# Fitting a minibinder to an enoyl-CoA hydratase surface

How does a small protein cover greasy side chains and satisfy the polar groups right beside them? That was the problem posed by our target, a bifunctional enoyl-CoA hydratase/phosphate acetyltransferase from Alphaproteobacteria, where phenylalanines, histidines and charged residues share one surface. Nothing here was measured: both the structures and the outcomes came from computational prediction.

Here is the target: MTSNLALPPHLTQARIETNATKTARYAALTADFNPIHVDPDFAQRTPFGAPINHGTLGLSLLAQAIETTLGPVPHQVNVRFSRPAPVGVSLIAAGDLLETGDGYHVHVTTDDGVRVIEGTLHLLEPTKIEQKESSDDRN

And here is the 78-residue binder we began with: MRKRRKKRKFRVNLAPGKFDDLDSDARAFIKELNKKIDELLLSTDDDIELTVIYERDDKTNKYIVEFTYEYDDDDRRR

The binder laid its first helix across the site, with its second strand alongside. Each design was made from, and compared with, the best one so far, which we will call the working design.

## 1. L33A/D38E

In this model, L33A/D38E appeared to leave the binder far worse at binding the target. Both positions lay on the helix. Binder L33 had rested against target T56, which alanine hardly reached. Binder E38 kept the aspartate's hydrogen bonds to target N34 and H37, but also its uncomfortable proximity to target D32. Lost packing was a plausible cause, though the two mutations were not separated.

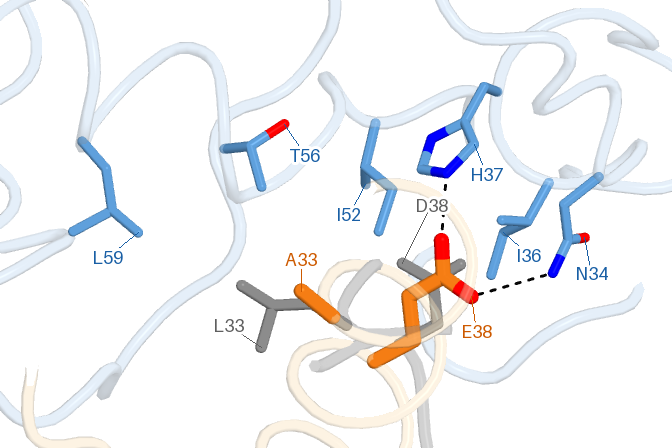
L33A/D38E near target N34, H37 and T56, with old side chains in gray, new ones in orange and target residues in blue. The close-ups each come from a single predicted structure, whose polar contacts are dashed; some don't hold up in repeat predictions, and the text doesn't count them.

## 2. A15V/L33T

The predicted outcome of A15V/L33T was a less stable complex. Binder position 15, in a loop, made no lasting contact as either residue. Threonine at 33 still touched target T56, but it is shorter and more polar than leucine. Both designs that shrank L33 had lost ground, suggesting that bulk mattered there, although each carried a second mutation.

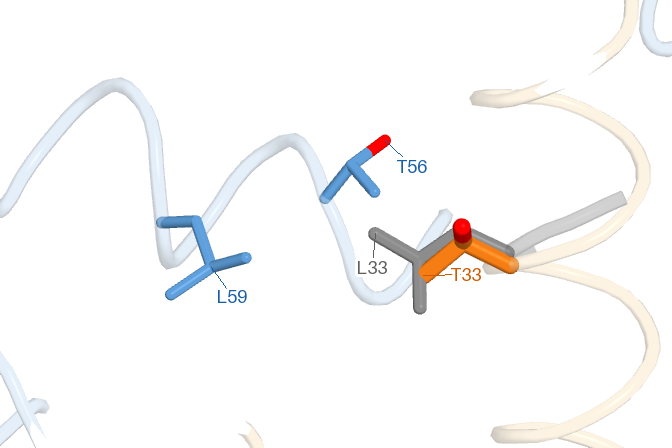
L33T beside target T56 and L59.

## 3. N34D

With N34D, the binder's predicted engagement with the target was impaired. Binder N34, on the helix, had hydrogen-bonded to target D32 and T56 and to the backbone of G55 and T56. Aspartate kept the backbone bonds but lost the others. An amide can donate a hydrogen bond to D32, whereas a carboxylate probably just repelled it.

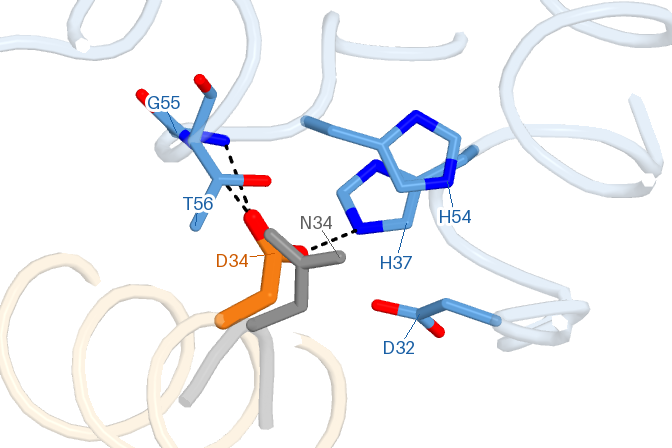
N34D among target D32, H54, G55 and T56.

## 4. N34R/R56K

The N34R/R56K variant was predicted to bind far less tightly than the working design. Arginine did form a salt bridge with target D32, but it gave up the asparagine's hydrogen bonds to G55 and T56, and the binder shifted. Position 56, on the binder's second strand, only grazed the target before and after. Arginine may have been too long for this spot, though it was not tested alone.

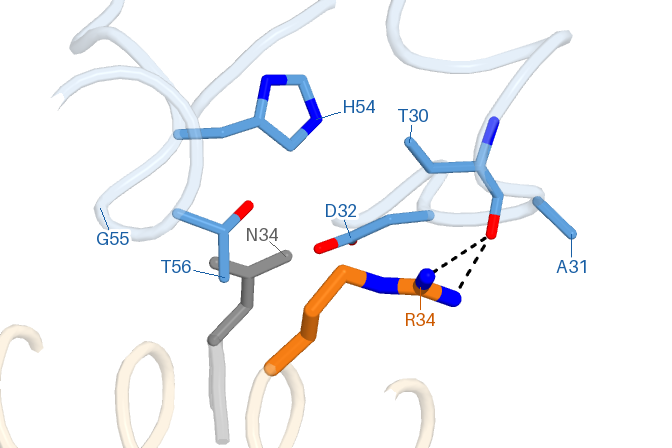
N34R near target T30, D32 and T56.

## 5. R56F

R56F appeared, in the model, to make the binder no better or worse at binding. The binder's arginine had brushed target P72 and P74, and phenylalanine settled against P72. Aromatic rings pair well with proline, but this one brought no evident gain, so the starting sequence remained the working design.

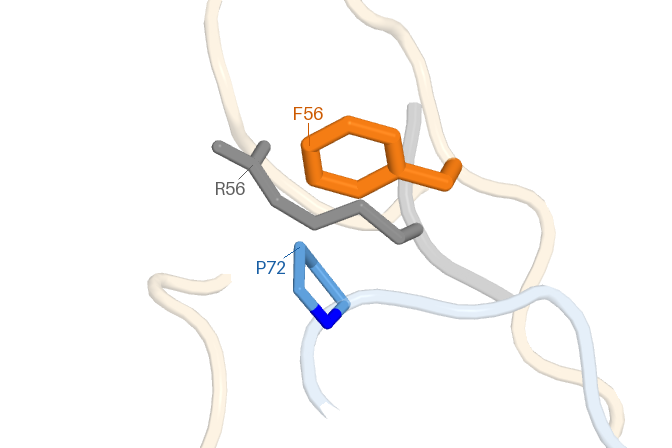
R56F beside target P72, with the old binder overlaid on the new pose.

## 6. I48T

The computed effect of I48T was to stabilize the complex. Neither side chain at this binder loop position made steady contact with the target. Elsewhere, binder E55 came to rest on target L124, but the contacts did not really explain the gain. I48T became the working design.

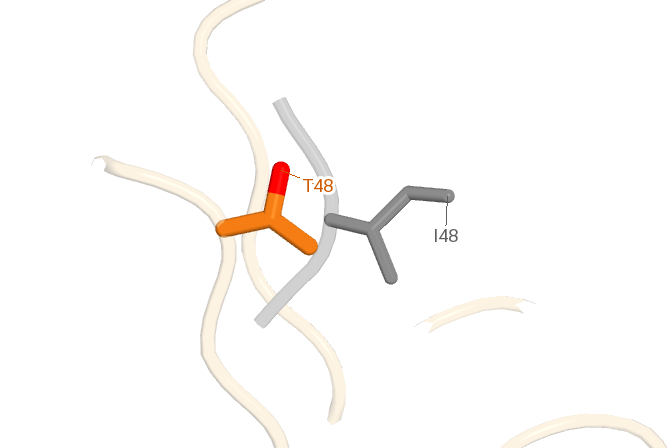
I48T, with no target residue near enough to be drawn.

## 7. Y54Q

On taking Y54Q, the binder was expected to engage the target less well. Binder Y54, on the second strand, had made a backbone hydrogen bond with target V77 and packed against it. Glutamine kept the bond and lost the packing. Pairing the strands was apparently only part of this residue's job, with the ring supplying nonpolar cover.

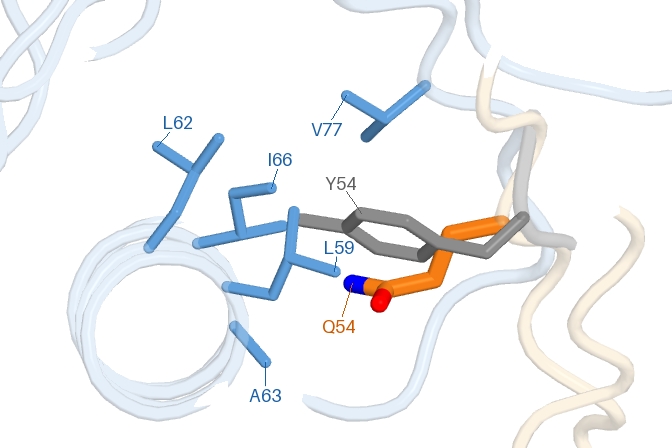
Y54Q near target L59, A63 and V77.

## 8. N34D

The N34D variant, now built on I48T, was predicted to bind less tightly than the working design. This time the binder's aspartate hydrogen-bonded to target H37 and T56. It still faced the like charge of target D32, however, and the other bonds evidently did not compensate.

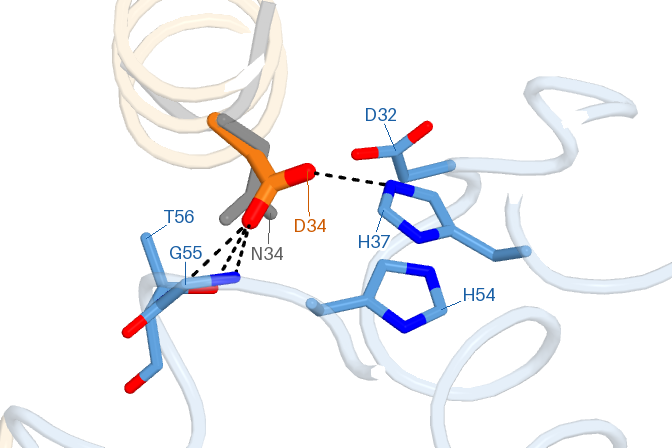
N34D with target D32, H37 and T56.

## 9. N34D/L41F

In the model, N34D/L41F left the binder worse at binding. Binder L41, farther along the helix, had touched target F48, R83 and P84, and phenylalanine extended that reach to F81 and S82. But binder D34 again sat near target D32. Since N34D had been unfavorable alone, this result said little against the ring.

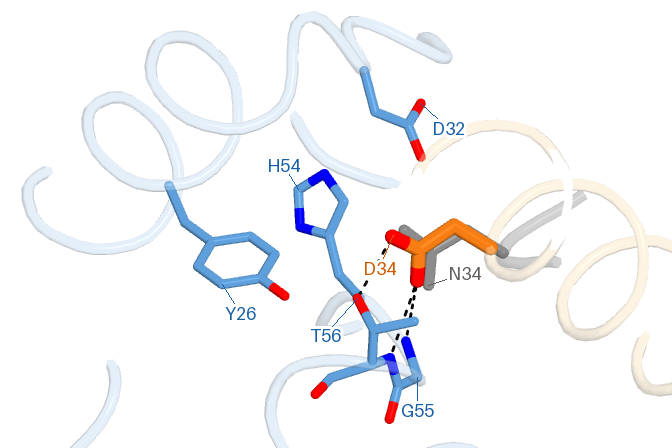
N34D near target D32, H54 and T56.

## 10. D20K/L41F

The predicted outcome of D20K/L41F was an essentially unchanged complex. Binder D20, in a loop, had no regular partner, and lysine merely skimmed target L29. Binder F41 again spread across target F48 and F81 through P84. That broader contact did not improve the design in this pairing, and neither mutation was kept.

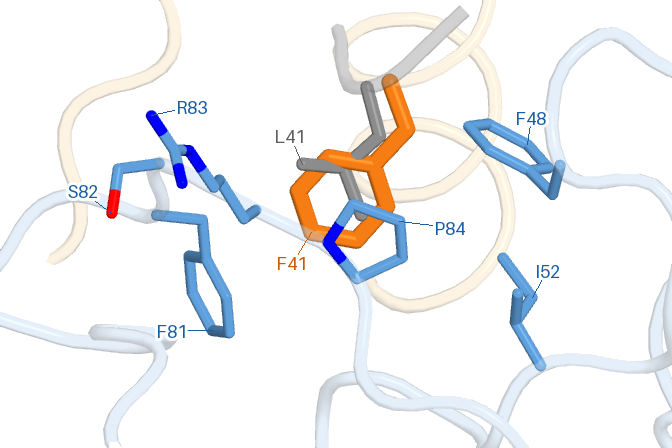
L41F against target F48, F81, R83 and P84.

## 11. D20K/D47G

With D20K/D47G, engagement was likely to be impaired. Binder K20 again just grazed target L29, while loop position 47 had no steady contact as aspartate or glycine. Binder L41, however, lost its packing on target F48. Glycine might have loosened the loop following the helix, but the direct contacts offered no explanation.

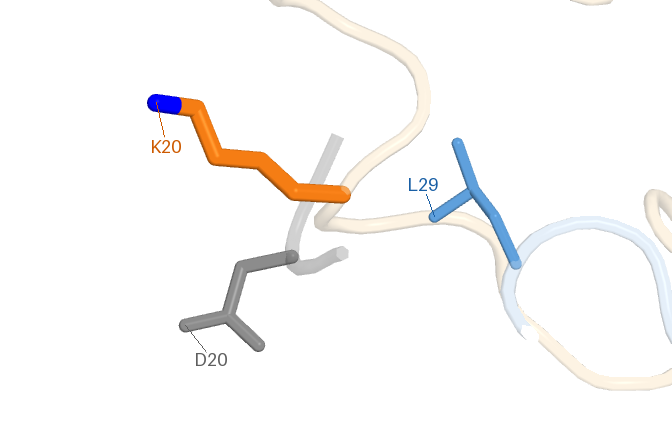
D20K near target L29, with the old binder overlaid on the new pose.

## 12. Y63W

The Y63W variant was predicted to bind about as tightly as the working design. Binder Y63, on the third strand, had touched target A63 and hydrogen-bonded to E67. Tryptophan instead lay against target E67, P72, V73 and H75. The binder shifted, and its V52 lost a backbone bond to target V79, so gains and losses may have cancelled. The mutation was not kept.

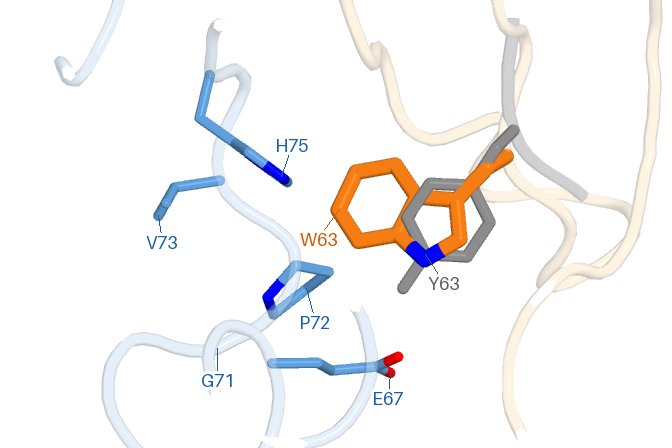
Y63W near target E67, P72, V73 and H75, with the old binder overlaid on the new pose.

## 13. L41F/Y63W

In this model, L41F/Y63W appeared to make the binder better at binding the target. Binder F41 covered the same broad patch from target F48 to P84. This time binder W63 rested on target A63, as tyrosine had, without the hydrogen bond to E67. Perhaps the phenylalanine steadied a pose in which both rings fitted. Neither mutation had helped in earlier designs, so the credit went to the pair, which joined I48T in the working design.

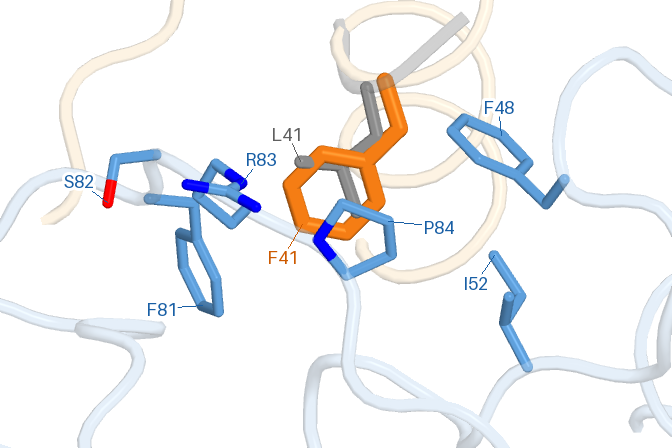
L41F with target F48, F81, S82, R83 and P84.

## 14. D20K/Y54Q

The computed effect of D20K/Y54Q was to destabilize the complex greatly. Binder Q54 found a hydrogen bond to target H75, but lost both the packing and the backbone bond at V77. Binder K20 hardly met target L29, while nearby P16 and L22 left target L29 and T30. Y54Q had been unfavorable alone, making it the likelier cause, though D20K may have contributed.

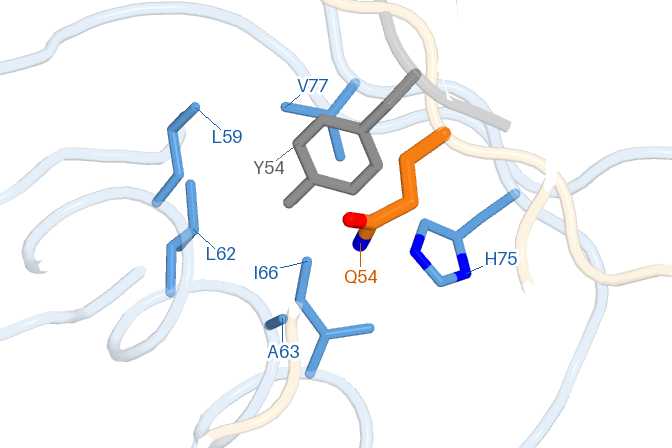
Y54Q near target H75 and V77.

## 15. P16Q

With P16Q, the binder's predicted engagement was weakened. Binder P16 had packed against target L29, whereas glutamine touched Q64 instead. Proline offers a nonpolar ring and stiffens a loop, and losing either property could have mattered.

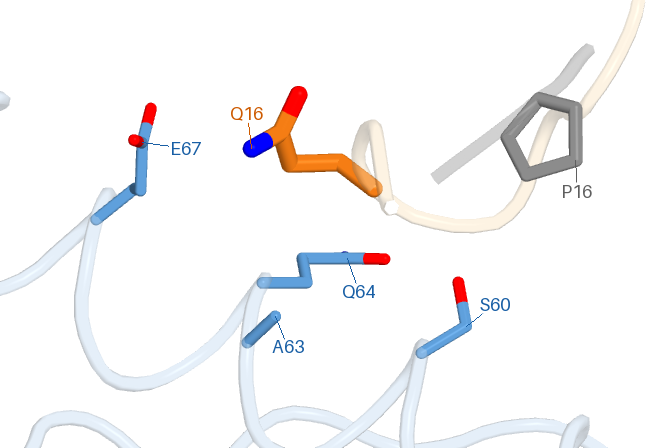
P16Q near target S60 and Q64, with the old binder overlaid on the new pose.

## 16. S24E/N34D

The S24E/N34D variant was predicted to bind less tightly than the working design. Binder position 24, on the helix, made no steady contact before or after. Binder D34 once more bonded to target H37 and T56 while facing D32, consistent with the repulsion inferred earlier.

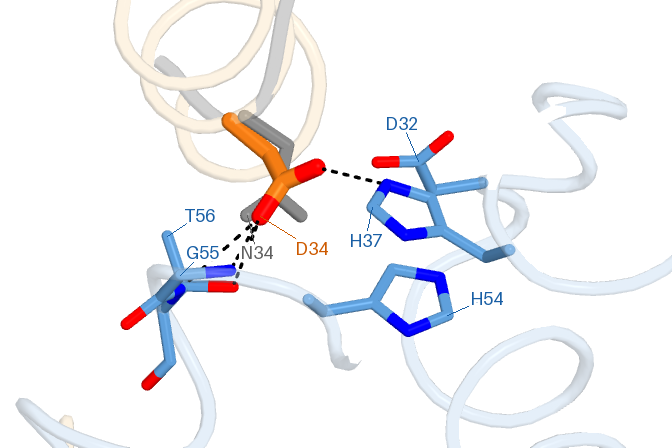
N34D beside target D32, H37 and T56.

## What the target asked for

The best design carried L41F/I48T/Y63W. It was predicted to bind far better than the start, with a confidently modelled interface.

Its sequence was: MRKRRKKRKFRVNLAPGKFDDLDSDARAFIKELNKKIDELFLSTDDDTELTVIYERDDKTNKWIVEFTYEYDDDDRRR

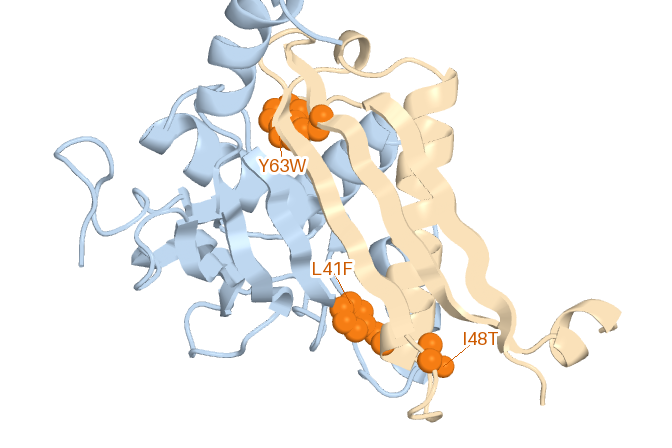
The final complex, with the target in pale blue, the binder in pale orange and the mutated side chains as orange spheres.

On the binder's helix, the predictions favored a neutral amide at 34, bridging target D32, G55 and T56, and apparently leucine's bulk at 33. Nonpolar I37, L40, F41 and L42 covered the patch around target F48 and F81.

On the second strand, they favored backbone pairing of binder V52 and Y54 with target V79 and V77, with the ring at 54 retained. Elsewhere they favored proline at 16 against target L29, threonine at 48 for reasons unclear, and tryptophan at 63 when combined with phenylalanine at 41.

What they disfavored was a negative charge facing target D32, glutamine in place of binder P16 or Y54, and probably a long arginine at 34. A new contact was often not enough, especially when it cost one the binder already had.